Side-chain swaps in a minibinder against a Sphingomonas DUF3617 family protein

Target, possibly a single domain of the protein: MCVGATLVVAATPLPRLAQIPGGLWEVSGIPGQAPVRQCFSTRTITQFEHRGEACPRTVVSQSGDTTVLQYNCPSGGFGRSEVTVITPRSLRIDTQGISRGLPFHFVMQARRIGGCPGY

Starting binder, 84 residues: GKTLEEKVEELFKIPKFKDFLAENAKKLNELRILLKNPGASEEEKEKSGKKVYKVLKEELKDDYSEEEIAEIFEDYAEFMVLNN

A model of the two together, with the target as the first chain:
Amino acid sequence: MCVGATLVVAATPLPRLAQIPGGLWEVSGIPGQAPVRQCFSTRTITQFEHRGEACPRTVVSQSGDTTVLQYNCPSGGFGRSEVTVITPRSLRIDTQGISRGLPFHFVMQARRIGGCPGY
Amino acid sequence: GKTLEEKVEELFKIPKFKDFLAENAKKLNELRILLKNPGASEEEKEKSGKKVYKVLKEELKDDYSEEEIAEIFEDYAEFMVLNN
């Protein structure tokens, strides 16, 4: 009897950040810099100041469209990023932490404008 | 003696200081911007610095004297101003 299978309640919504693919992103709001268009993964975008490193991360909280991540890098840098999914192609990322011993804080807007081979 | 860079490198080995940095990076960034701005008033620099120092003092009070905490704060503040 397939009654249970036919009554499967709509799945709990997946965390919206987890559904966001890598690709060609336009990133703006970086202090002193014009918008950047490059291939990024969402991991790279969410740890942007340390995007060249593989930094272990922990989800601190998830609430609605916002995920707070904390990451720690082998180089000794670290950060905390508050990531809000505005649409499937657009993120607001409020990020702060320590890079090369110096504090940083900035708010980025990231907009996915296409795909990238290998992303 | 130790250079400022060497002193700050040692500070980064202190777990409670790393926790302070992680929890207050935004406030530290705000202070750094003020300290490096020739147009910022002394009142705004002092207000921002006191806000950050109050937190540092609370985090370190069980392990360091007030004088030691002040030295830690001053060393890191100087480091922030002298480096880009």

The site lay mostly on the target's strands, including Phe78, Gln96 to Ile98 and Leu102 to His105, with Gly101 in a loop. Binder helix 2 ran across these strands, while helices 1 and 4 met the region around target Gly101. All structures and binding effects described here were computed rather than measured. Each mutant was made from the parent sequence, meaning the best design up to that point.

Ala22→Leu with Asn29→His, both in helix 2, was predicted to improve binding greatly. Ala22 had reached only target Phe78, whereas leucine also lay against Gln70, Gly79 and Arg80 and made a backbone hydrogen bond to target Gln96, as binder Lys26 lost its own. His29 kept the asparagine's contacts with target Pro103, Phe104 and His105, and binder Phe12 gained target Ile98. Burying more surface under leucine plausibly helped, though neither swap was tested alone. This mutant became the parent sequence.

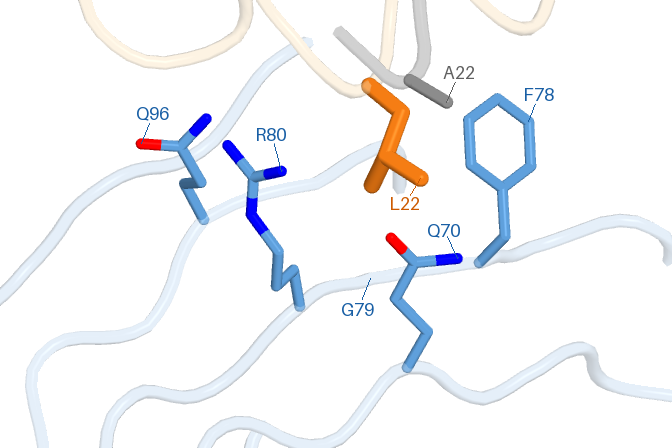
Ala22→Leu beside target Gln70, Phe78, Gly79, Arg80 and Gln96, with the old side chain gray, the new one orange and target residues blue. In every panel, a dashed line is a polar contact in that particular model; some don't hold up in repeat predictions, and the text doesn't count them.

Ala25→Gly with Ser48→Ala was expected to give a much weaker binder. In helix 2, Ala25 had rested against target Gln96 and Gly97, but glycine offered only a backbone hydrogen bond to Gln96. Position 48, in helix 3, had no lasting target contact either way. Removing the methyl group at 25 probably left a gap and loosened the helix.

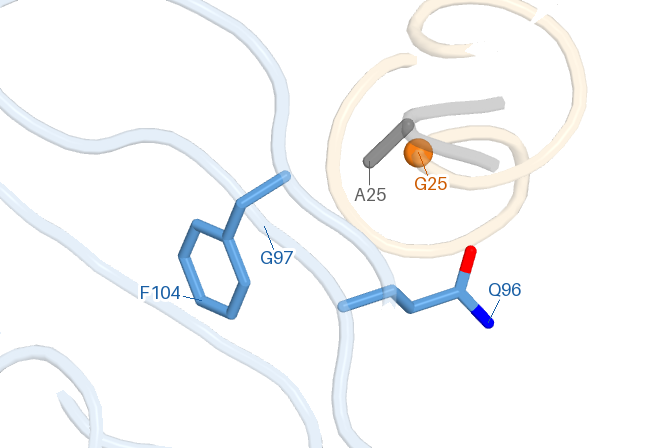
Ala25→Gly near target Gln96, Gly97 and Phe104.

At the binder's tail, Asn83→Leu with Asn84→Gln was predicted to impair binding. Leu83 met target Leu102 just as asparagine had, and position 84 lost its faint touch on that residue. The added hydrophobic surface found no new partner, though the contacts did not clearly explain the decline.

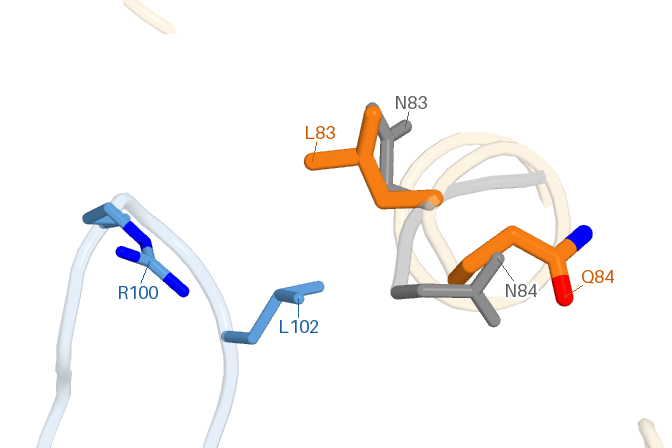
Asn83→Leu and Asn84→Gln near target Arg100 and Leu102.

The mutant carrying Glu23→Tyr and Ala25→Val was expected to be a far weaker binder. Glu23 had grazed target Arg80 and Gln96, while tyrosine held no stable contact. Valine added target Phe78 and Ile98, yet binder Phe12 lost Ile98 and binder Leu22 lost its hydrogen bond. A branched side chain may have wedged the helix out of place, and removing a negative charge near the arginine may also have hurt.

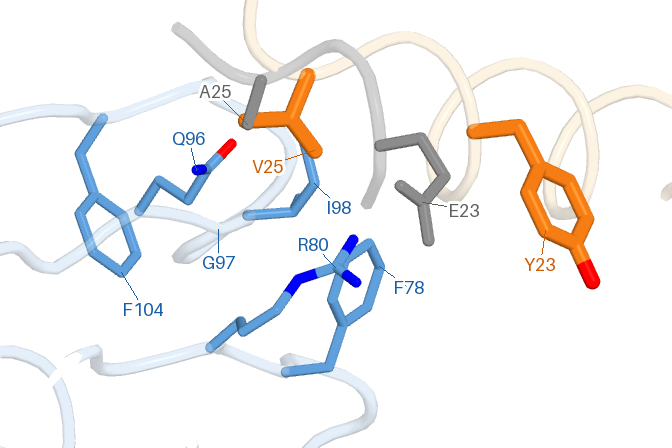
Glu23→Tyr and Ala25→Val with target Phe78, Arg80, Gln96, Gly97 and Ile98.

Lys26→Tyr and Leu28→Val, both in helix 2, were together predicted to impair binding. Tyrosine kept the lysine's contact with target His105 and added Gln96, whose backbone hydrogen bonding shifted from binder position 22 to 25 and 26. Valine still touched target Pro103, but it is shorter than leucine and less suited to a helix, which may have outweighed the gains.

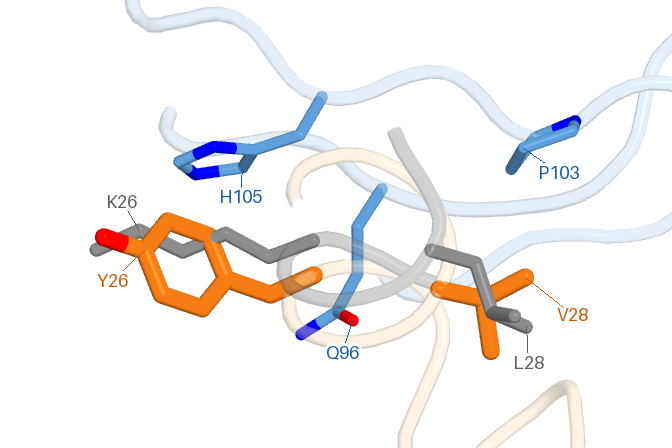
Lys26→Tyr and Leu28→Val beside target Gln96, Pro103 and His105.

A much weaker binder was expected from Leu21→Tyr with Leu28→Gln. Leu21 had covered target Phe78 and Ile98, and Leu28 had covered Pro103. The mutant could not be placed reliably on the target, so its contacts were unknown. Bringing polar groups to both hydrophobic patches may have unseated helix 2.

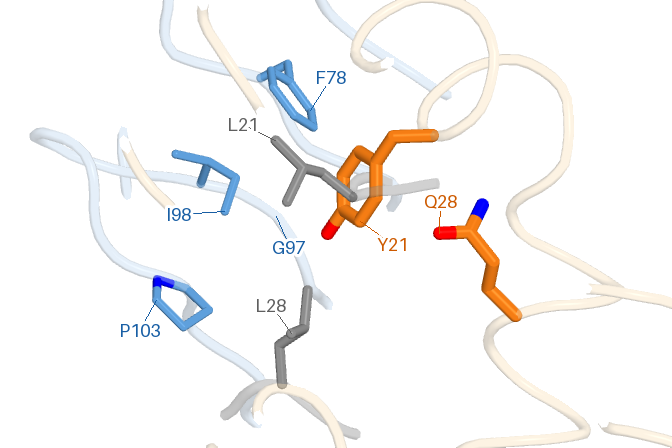
Leu21→Tyr and Leu28→Gln with target Phe78, Ile98 and Pro103.

Asn24→Asp in helix 2, paired with Asn83→Glu in the tail, was predicted to impair binding. Position 24 still only brushed target Gln96, and position 83 still leaned on target Leu102. The contacts offered no explanation, although placing a charge against leucine could carry a cost.

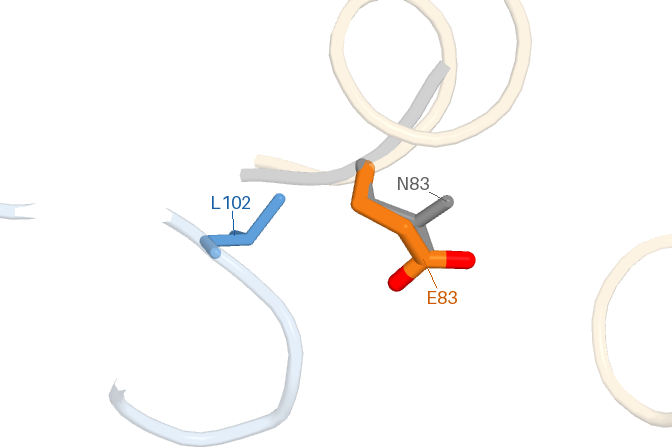
Asn83→Glu beside target Leu102.

Glu23→Ile with Leu28→Tyr was predicted to leave binding essentially unchanged. Tyrosine took over the leucine's contact with target Pro103, suggesting room for a ring there. Binder positions 23, 25 and 26 gained backbone hydrogen bonds to target Gln96 as Leu22 lost its own, and binder Lys18 bonded to target Asn72. The extra bonds brought no evident benefit, and the parent sequence was kept.

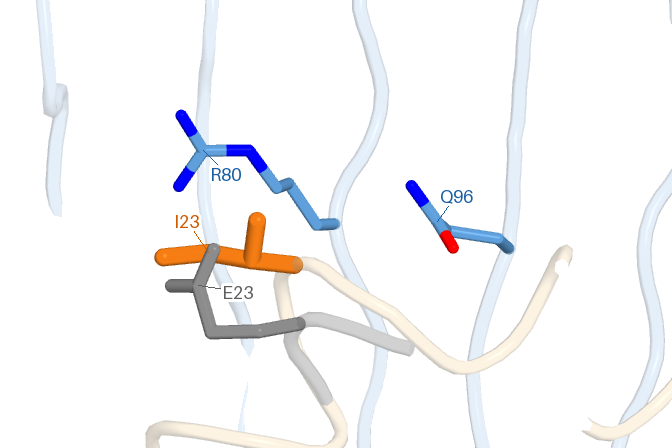
Glu23→Ile near target Arg80 and Gln96.

Combining Ala25→Thr with Met80→Ile was predicted to impair binding severely. Threonine hydrogen-bonded to target Gln96 and stayed against Gly97, while Ile80 in helix 4 added target Leu102 to the methionine's Pro103 contact. However, binder His29 came away from target Pro103 and Phe104, and Leu22 lost its hydrogen bond. Branching at position 25 may again have displaced its neighbors.

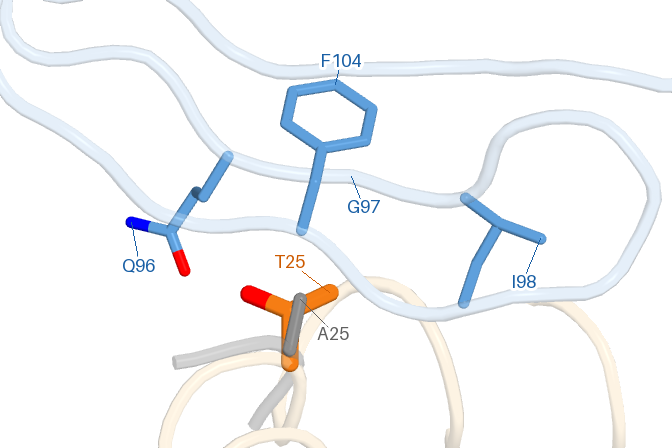
Ala25→Thr among target Gln96, Gly97, Ile98 and Phe104.

With Lys26→Arg and Arg32→His in helix 2, the mutant was expected to be a much weaker binder. Position 26 retained target His105, position 32 retained target Leu102 and Pro103, and binder His29 even gained a hydrogen bond to the Pro103 backbone. These contacts did not account for the loss.

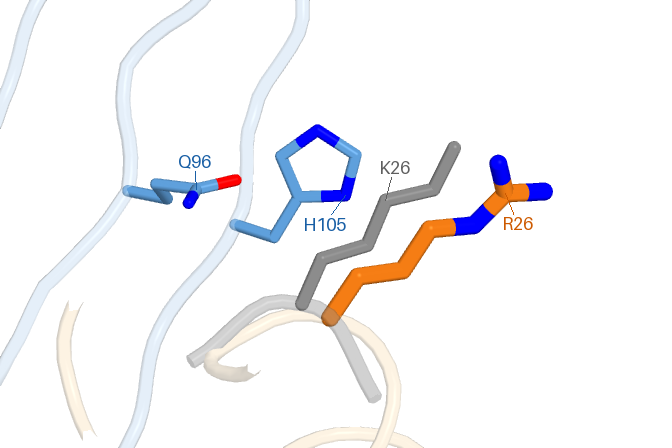
Lys26→Arg beside target Gln96 and His105.

His29→Leu with Arg32→Ile was predicted to impair binding sharply. Leucine preserved the histidine's contacts with target Pro103 to His105, but isoleucine reached only Pro103, giving up Leu102. Binder Ala25 also lost target Gly97, although Lys18 gained a bond to target Asn72. The long aliphatic stem of arginine may cover this patch better than a short, branched side chain.

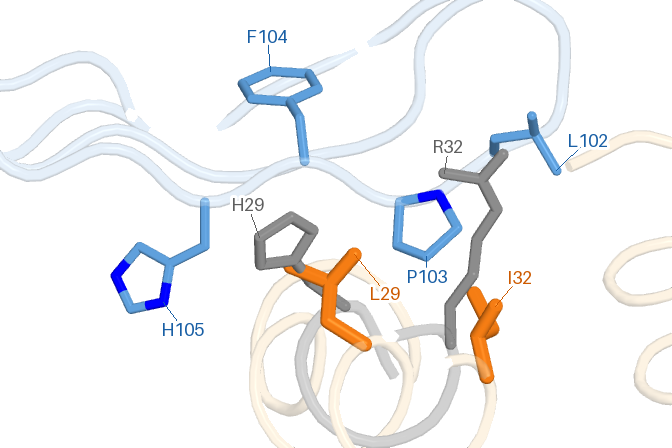
His29→Leu and Arg32→Ile along target Leu102, Pro103, Phe104 and His105.

His29→Lys with Tyr76→Phe was expected to yield a far weaker binder. Lysine kept the histidine's partners and added a hydrogen bond to the backbone of target His105. In helix 4, Tyr76 had bonded to the backbone of target Gly101, which phenylalanine, lacking the hydroxyl, only skimmed. Losing that anchor was a likely cause, though lysine could have contributed.

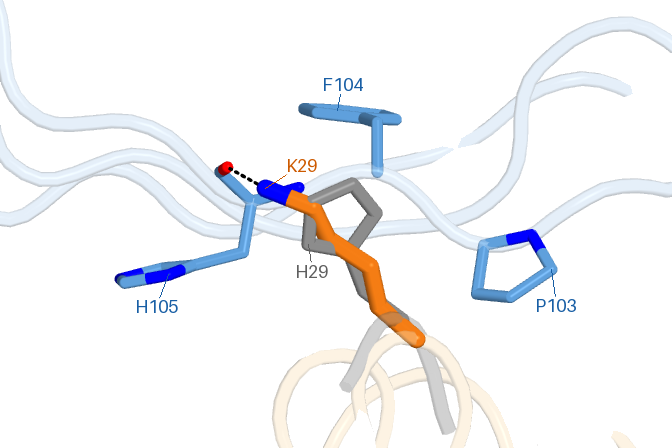
His29→Lys beside target Pro103, Phe104 and His105.

The reversal Leu22→Ala, together with Tyr76→Phe, was predicted to impair binding heavily. Position 22 shrank back to target Phe78 alone, and the backbone bond to target Gln96 returned to binder Lys26. The bond to target Gly101 disappeared again. This fitted a role for both Leu22 and Tyr76 without separating their shares.

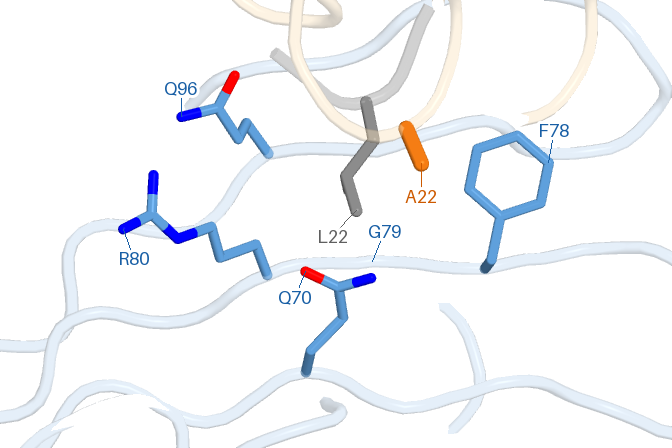
Leu22→Ala with target Gln70, Phe78, Gly79, Arg80 and Gln96.

For Ala25→Val with His29→Asp, the prediction was a much weaker binder. Valine touched target Gly97 and Pro103 but no longer Gln96, and binder Leu22 lost its hydrogen bond. Aspartate held only target Pro103, leaving Phe104 and His105. A short, charged side chain probably covers those rings poorly, and valine may again have been too bulky.

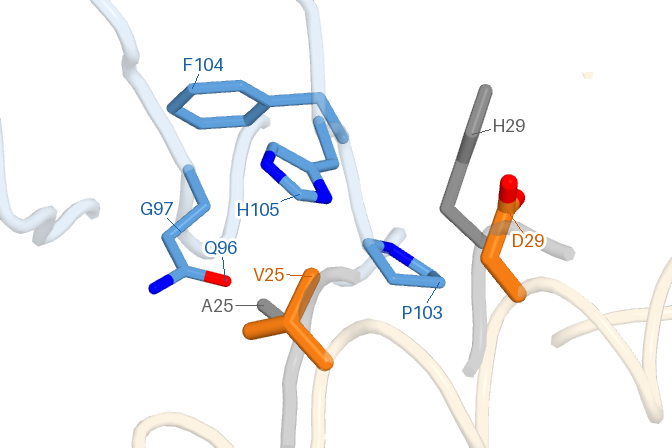
Ala25→Val and His29→Asp near target Gln96, Gly97, Pro103, Phe104 and His105.

Phe12→Met in helix 1 with Leu56→Ala in helix 3 was predicted to improve binding. Methionine touched target Ile98 and Gly101 as phenylalanine had, and position 56 made no persistent target contact before or after, so the contacts left the gain unexplained. Flexible methionine might fit more closely, or alanine might let the helices settle differently. Both swaps entered the parent sequence.

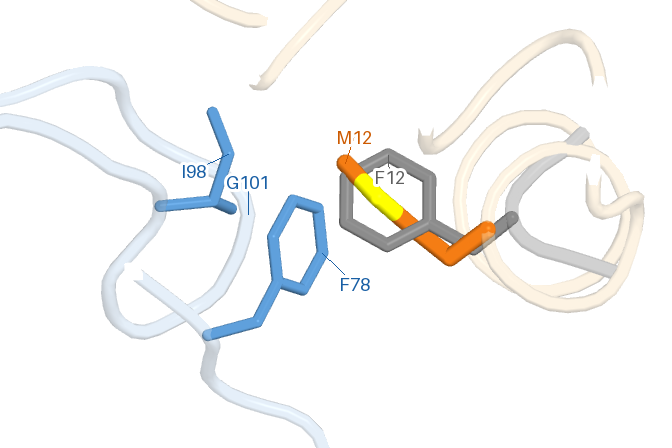
Phe12→Met near target Phe78, Ile98 and Gly101.

Against that new parent sequence, Leu21→Tyr with Lys26→Tyr was expected to be a far weaker binder. Tyr21 retained target Phe78 and Ile98. Tyr26 kept target His105 and added contact and a backbone bond with Gln96, while binder Leu22 lost its bond. Each tyrosine had already appeared in a mutant predicted to be weaker, so either ring might have disturbed the seating of helix 2.

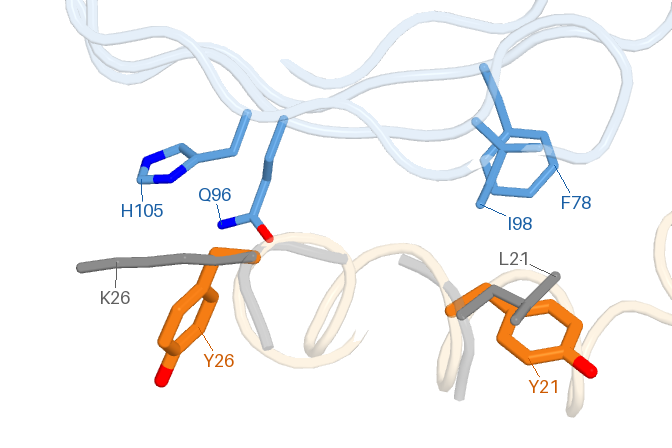
Leu21→Tyr and Lys26→Tyr with target Phe78, Gln96, Ile98 and His105.

The best design overall carried Phe12→Met, Ala22→Leu, Asn29→His and Leu56→Ala, and was expected to be a much stronger binder than the start. In its confidently modelled interface, binder Lys18 also lay against target Phe78, and binder Glu23 formed a salt bridge with target Arg80.

Final binder: GKTLEEKVEELMKIPKFKDFLLENAKKLHELRILLKNPGASEEEKEKSGKKVYKVAKEELKDDYSEEEIAEIFEDYAEFMVLNN

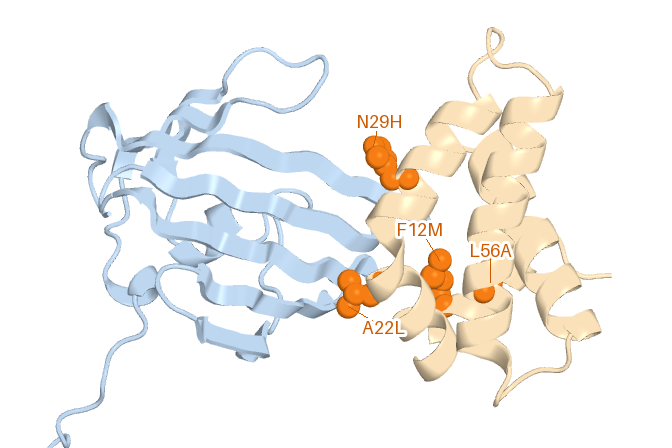
The whole final complex, with the target pale blue, the binder pale orange and side chains that differ from the start as orange spheres.

The predictions favored a helix lying closely along the target's strands, although paired swaps made each positional preference an inference. On the binder, that meant leucines at 21 and 22 around target Phe78, and alanine at 25 over target Gln96 and Gly97. Along target Leu102 to His105, they favored Lys26, a sizeable hydrophobic residue at 28, His29 and the long Arg32. At target Gly101, they favored the hydroxyl of Tyr76, and Met12 when accompanied by Ala56. They argued against glycine or branched residues at 25, tyrosine at 21 or 26, shorter side chains at 32, and replacing His29 or Asn83. Extra hydrogen bonds alone were a poor guide to predicted binding.